# Substitutions in a minibinder against a Thermoplasma ArnR1-like domain

A phenylalanine on a target helix, surrounded by nonpolar binder side chains, marked the modelled site on an ArnR1-like winged helix-turn-helix domain-containing protein from Thermoplasma.

Target sequence: MESLMGIGPTRKNRDRGDLVFSILKELYISDGQIGITRLIYKVNTNYVIAKDILEMLSGSGLIENQAKNERNGFKVTEKGLRFIEAYERINSILGFKRI

Starting 84-residue minibinder: DEEEERRLAEAIKELFNKAFEFMQEAKSGKLSKEELKERAKKLMEEIEKVFDELEKQANPEFGEEIEVLYFFRFKVKDIVKKLQ

The predicted pose of the binder on its target:
Amino acid sequence: MESLMGIGPTRKNRDRGDLVFSILKELYISDGQIGITRLIYKVNTNYVIAKDILEMLSGSGLIENQAKNERNGFKVTEKGLRFIEAYERINSILGFKRI
Amino acid sequence: DEEEERRLAEAIKELFNKAFEFMQEAKSGKLSKEELKERAKKLMEEIEKVFDELEKQANPEFGEEIEVLYFFRFKVKDIVKKLQ
Repeated sequence: MESLMGIGPTRKNRDRGDLVFSILKELYISDGQIGITRLIYKVNTNYVIAKDILEMLSGSGLIENQAKNERNGFKVTEKGLRFIEAYERINSILGFKRI
Repeated sequence: DEEEERRLAEAIKELFNKAFEFMQEAKSGKLSKEELKERAKKLMEEIEKVFDELEKQANPEFGEEIEVLYFFRFKVKDIVKKLQ
């Protein structure tokens, strides 16, 4: 049983999907009003990692950049919401609590 | 049945992880076009395998997950198309 060796190819503390989910969930809860500084604190990550993920999410259509004020907003799209819901259900089936 | 549902859920979660990693790596520009195409081919094969397994389950309640897998399939194909 190679659970740790067979999951994620990197030395991260968290699977990429779990981190992406956490970012999407926080963006959804805040209705896109959370700024990146508060986001990285809440998700327990850093600016470089969060920026890369936000850019990927925007390019994939899971979030939209809404630069309405100094705190750039990222609103979760309908596709992003479907990912959140799917990921939560998968974790529920697997017996994982909120991550 | 619950065991099969659990195994399928694990496969889907792994696909979500791999798909996000692929999309991030594709945007980073750190992999060659050839490496990205090979990674995309393998990822597409895994996605199709999960689709086949979902069909065999007859009544899986993975509707939202299926929609996300369709989305990943589309994005992977789109990324590869733009490499050409």

That residue, target Phe83, met Phe16 and Phe20 from binder helix 1 and Val68 and Phe72 from helix 3. The nonpolar target surface extended to Met56 and Leu62 and along Ile90, Ile93 and Leu94.

All structures were predicted, and each outcome came from comparing computed interfaces, not from measurement. Each step tested a binder substitution against the parent sequence, the best design up to that point, and only substitutions that ranked better were carried forward.

1. Phe16Leu, in helix 1, ranked worse than the parent sequence. The phenylalanine had rested against target Phe83, Ala86 and Tyr87, whereas leucine reached only Tyr87. Binder Phe62 also lost target Ile90, and binder Lys75 lost target Ser60. Leucine probably lacked the breadth to cover this aromatic patch.

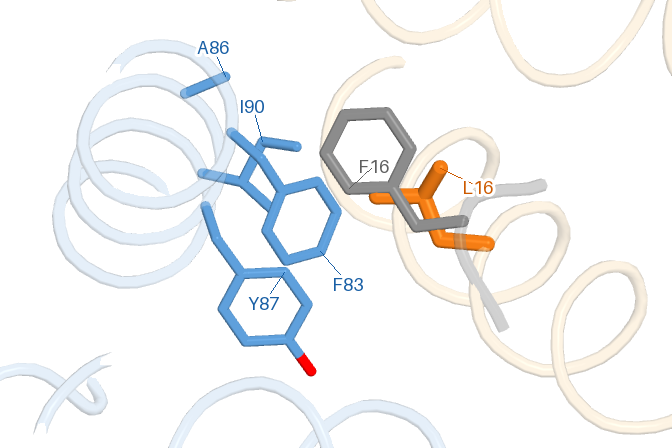
Phe16Leu, with the old side chain in gray, the new one in orange, and target Phe83, Ala86, Tyr87 and Ile90 in blue. Dashes in these pictures mark polar contacts in a single prediction; a bond that most other predictions lack is treated as absent in the text.

2. Glu21Tyr, in helix 1, left the ranking essentially unchanged. Glutamate had lain against target Arg16, while tyrosine only grazed Arg16 and Asn13, and binder Phe71 lost target Lys79. The added ring apparently found little surface to cover.

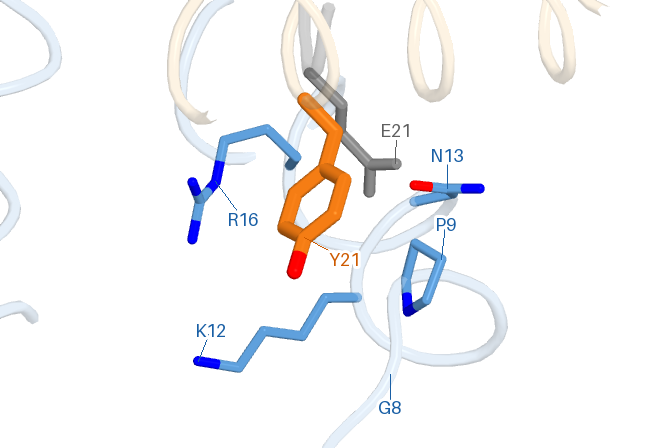
Glu21Tyr near target Lys12, Asn13 and Arg16.

3. Phe62Gln, in the loop before helix 3, scored about level with the parent sequence. Glutamine gave up the ring's contacts with target Ile90 and Ile93, and binder Glu65 lost target Ala86. Binder Phe16 and Phe71 gained target Ile90 and Phe83, respectively, which may have compensated.

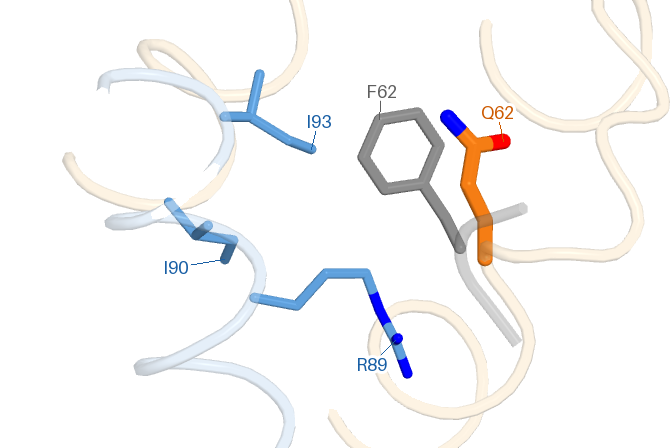
Phe62Gln beside target Arg89, Ile90 and Ile93.

4. Lys27Tyr, in helix 1, increased the predicted affinity and was carried forward. Lysine had leaned on target Glu55; tyrosine instead covered Met56 and Gly59, although binder Phe71 lost target Ser60. Glycine leaves the helix backbone accessible, and that surface, next to a methionine, plausibly suited a flat ring.

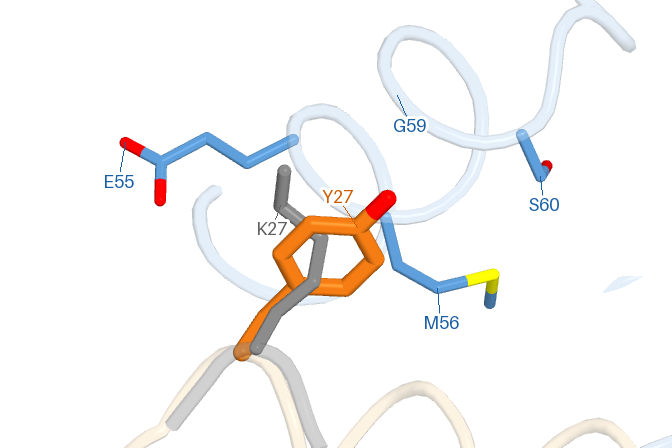
Lys27Tyr with target Glu55, Met56, Gly59 and Ser60.

5. Lys30Arg, in the loop after helix 1, made no appreciable difference to the ranking. Arginine formed a salt bridge with target Asp52 where lysine had lacked a stable partner, and binder Arg6 gained a hydrogen bond to the target Leu94 backbone. The cost of removing water from the charges may have offset their pairing.

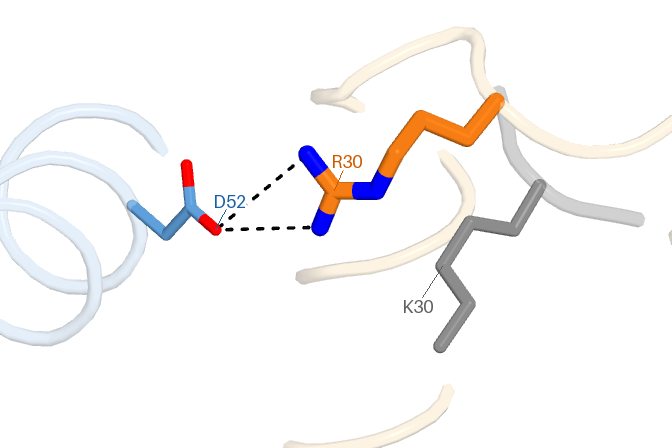
Lys30Arg and target Asp52.

6. Glu5Lys, early in helix 1, was neutral in the calculation. Both side chains lay against target Ile93, suggesting that their methylene groups mattered more than their charge. Elsewhere, binder Phe16 gained target Ala86 while binder Gln24 lost target Met56.

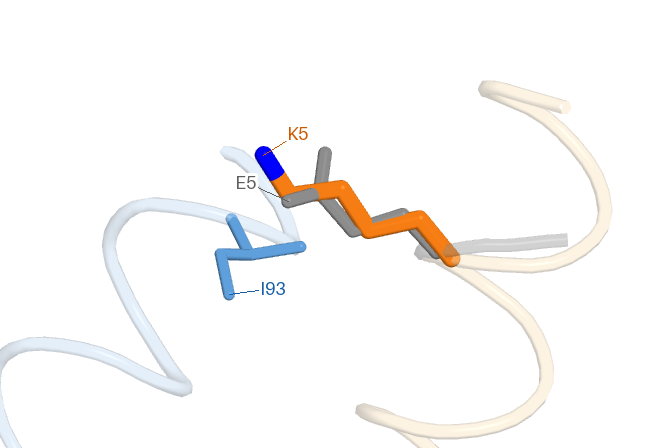
Glu5Lys beside target Ile93.

7. Val68Ala, in helix 3, was disfavored by the calculation. Valine had pressed against target Phe83, but alanine merely brushed Ala86. New contacts from binder Glu64 to target Ala86 and from binder Phe71 to target Ser60 apparently could not replace the packing at the center of the site.

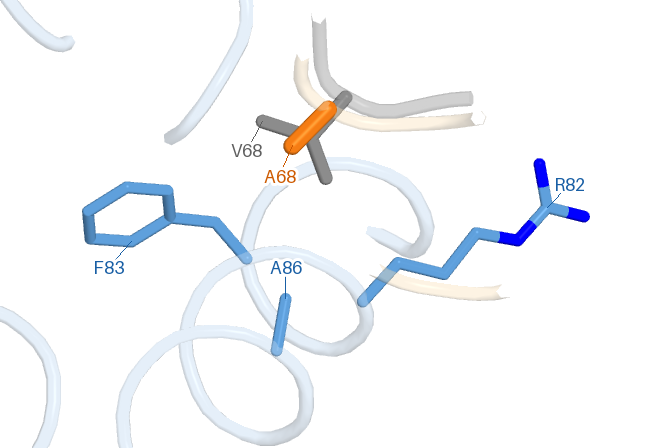
Val68Ala with target Arg82, Phe83 and Ala86.

8. Glu10Leu, in helix 1, ranked about the same as the parent sequence. Leucine turned a glancing contact with target Leu94 into a fuller one. Binder Arg6 gained a hydrogen bond to the target Leu94 backbone, and binder Lys13 a salt bridge with target Asp15. The contacts did not explain the lack of benefit.

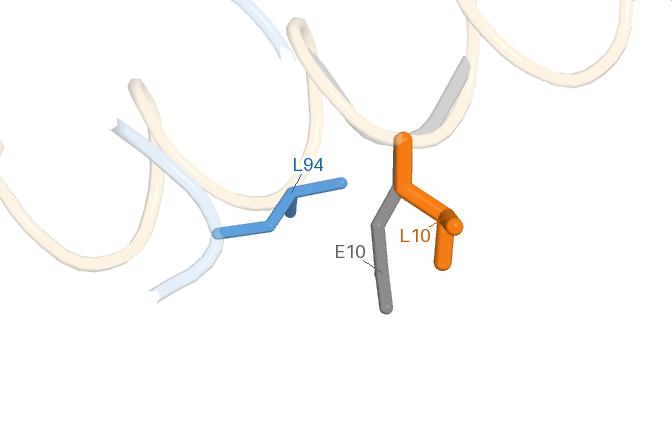
Glu10Leu next to target Leu94.

9. Lys13Ala, in helix 1, left predicted affinity about where it was. Lysine's salt bridge with target Asp18, hydrogen bond to Asn91 and packing against Tyr87 and Ile90 disappeared. Binder Phe62 and Phe72 also lost target Ile90 and Phe83, respectively. In possible compensation, alanine met target Arg14, while binder Asn17 contacted target Asn13 and Arg14 and hydrogen-bonded to the Asn13 backbone.

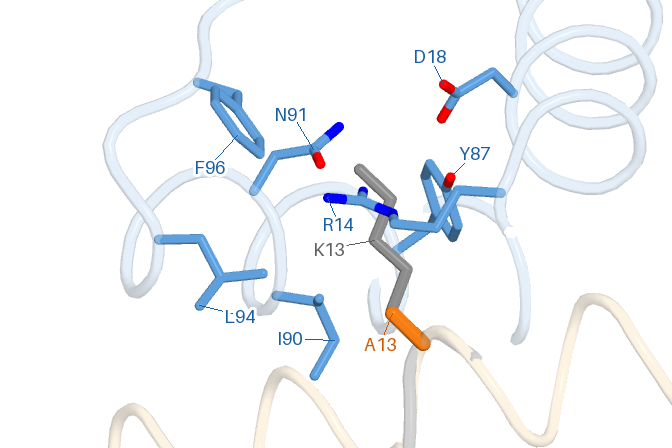
Lys13Ala among target Arg14, Asp18, Tyr87, Ile90 and Asn91.

10. Glu10Met was neither favored nor disfavored. Methionine settled against target Leu94, which glutamate had only skimmed. As with leucine, extra nonpolar contact from this helix 1 position seemed to count for little.

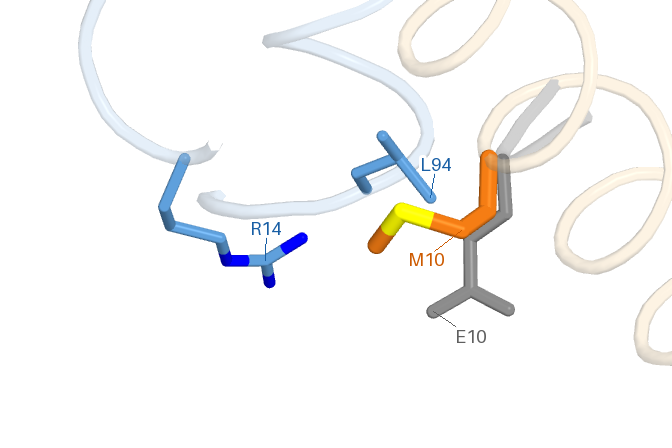
Glu10Met with target Arg14 and Leu94.

11. Gln24Thr, in helix 1, scored above the parent sequence and was retained. Glutamine had contacted only target Met56, whereas threonine also fitted against Asp52 and Ile53. Its short, branched side chain probably matched this helix surface more closely, with less flexibility to lose.

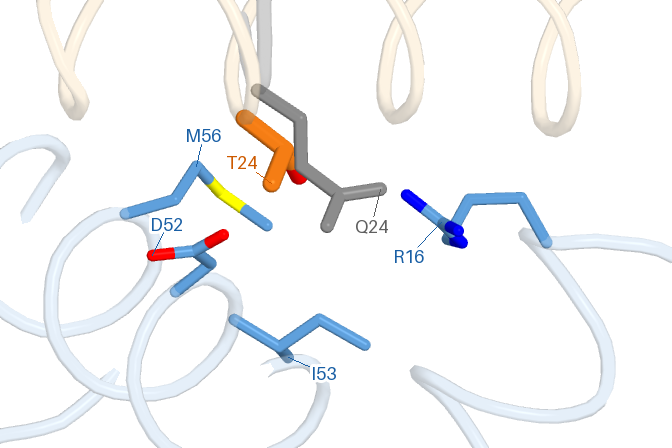
Gln24Thr with target Arg16, Asp52, Ile53 and Met56.

12. With Thr24His, the design was predicted to bind far more weakly. Histidine kept target Asp52 and both touched and hydrogen-bonded to Arg16, but lost Ile53 and Met56. The ring likely could not occupy threonine's nonpolar niche, and it gave up even the methionine contact that flexible glutamine had made.

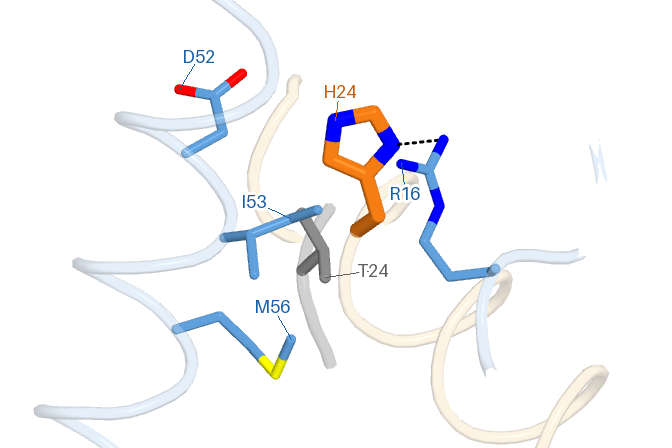
Thr24His with target Arg16, Asp52, Ile53 and Met56.

13. Phe71Val, in helix 3, ranked far worse. Phenylalanine had spanned target Ser60, Leu62 and Lys79, while valine made no lasting contact, and binder Tyr27 also lost target Ser60. Valine was presumably too short to reach across, so nonpolar character alone did not suffice.

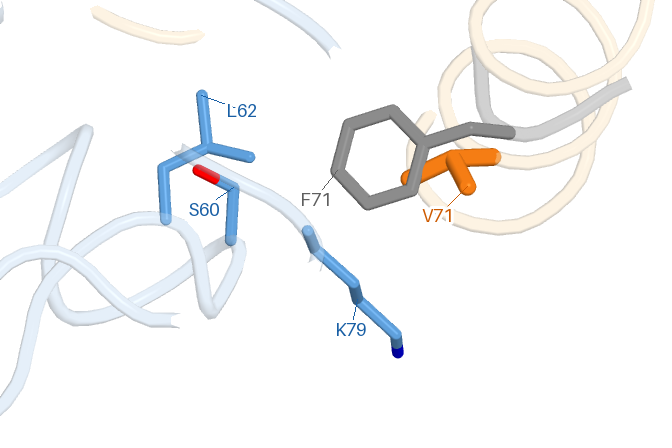
Phe71Val near target Ser60, Leu62 and Lys79.

14. Glu10Lys scored on a par with the parent sequence. Glutamate had rested on target Leu94 in this parent, and lysine scarcely reached it. Together with the leucine and methionine results, this suggested a position tolerant of both charge and polarity changes.

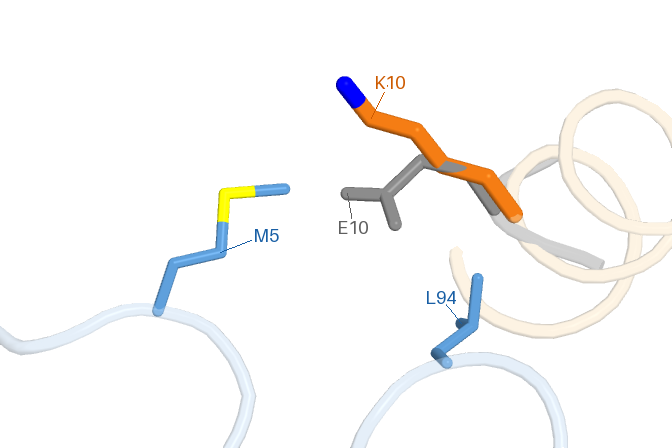
Glu10Lys with target Met5 and Leu94.

15. Glu65Asp, in helix 3, had no clear effect on predicted affinity. The shorter acid kept target Ile90 but lost Ala86 and the salt bridge with Arg89. That ion pair therefore appeared dispensable, perhaps because water competed for both charges.

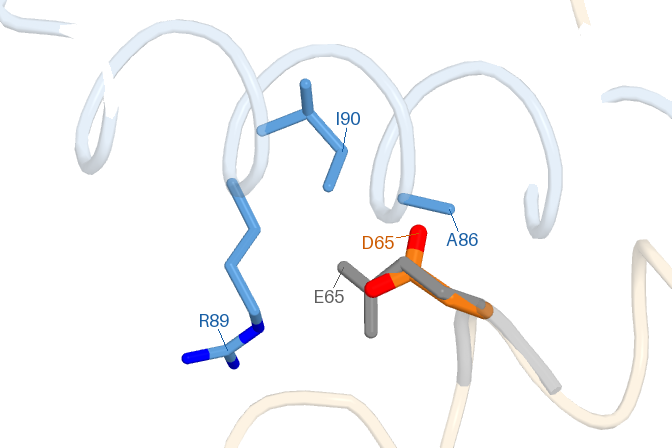
Glu65Asp beside target Ala86, Arg89 and Ile90.

16. Ala9Pro, in helix 1, decreased the predicted affinity. Proline kept alanine's contacts with target Ile93 and Leu94 but lost Ile90, and binder Glu5 lost target Ile93. Proline lacks the amide hydrogen needed for helical hydrogen bonding and may have distorted this segment.

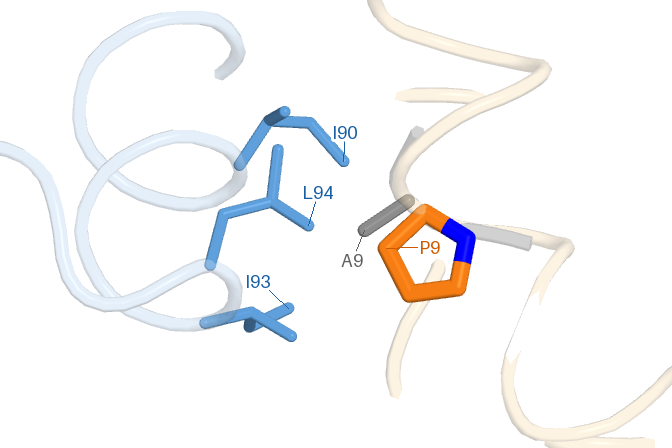
Ala9Pro with target Ile90, Ile93 and Leu94.

17. Phe20Leu, in helix 1, was favored by the calculation and was kept. Leucine preserved contact with target Val20, Met56 and Phe83 while releasing Leu62. Binder Phe16 gained target Ala86, and binder Ala9 lost target Ile90. The smaller side chain may have let the helix seat better, though the contacts alone did not establish why.

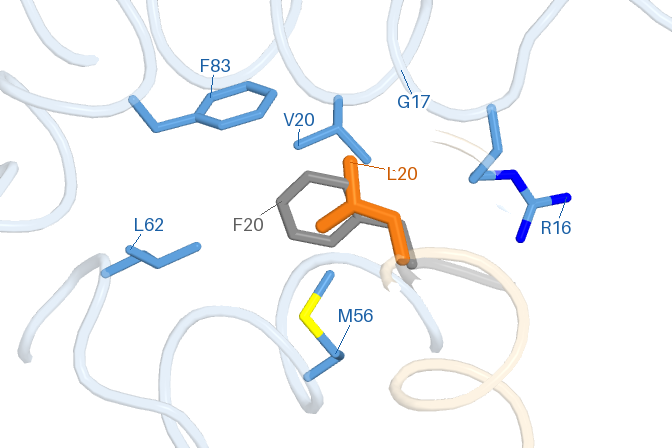
Phe20Leu among target Val20, Met56, Leu62 and Phe83.

The best design combined Phe20Leu + Gln24Thr + Lys27Tyr. It ranked far better than the starting design, and its interface was predicted with confidence.

Final sequence: DEEEERRLAEAIKELFNKALEFMTEAYSGKLSKEELKERAKKLMEEIEKVFDELEKQANPEFGEEIEVLYFFRFKVKDIVKKLQ

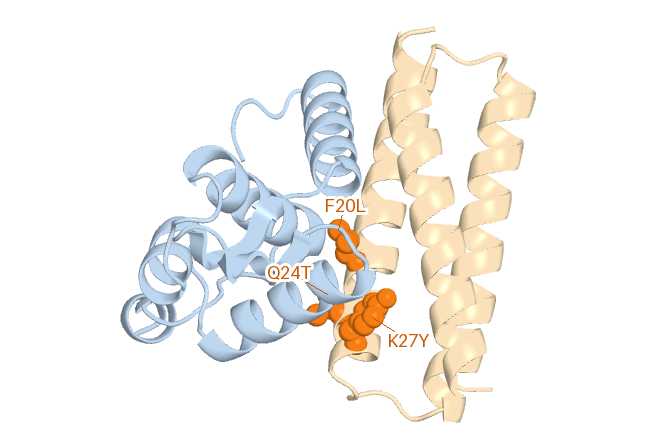
The final complex, with the target in pale blue, the binder in pale orange and the side chains that differ from the start as orange spheres.

Against this target, the predictions favored well-fitted packing across Phe83, Met56 and their neighbors. On binder helix 1, that meant a broad aromatic ring at position 16 for target Phe83, Ala86 and Tyr87, and leucine in preference to phenylalanine at position 20. Further along, they favored a compact, branched threonine at binder position 24 against target Ile53 and Met56, and tyrosine at position 27 over target Met56 and Gly59. On binder helix 3, they favored valine's bulk at position 68 against target Phe83, and a ring at position 71 long enough to reach target Leu62 and Lys79.

The calculation disfavored smaller side chains at binder positions 16, 68 and 71, histidine at 24, and proline within helix 1 at position 9. The substitutions tried at binder positions 5, 10, 13, 21, 30, 62 and 65 were individually neutral, even when they made or broke salt bridges. Predicted affinity thus appeared to depend more on side-chain fit over the nonpolar patch than on added charge pairs.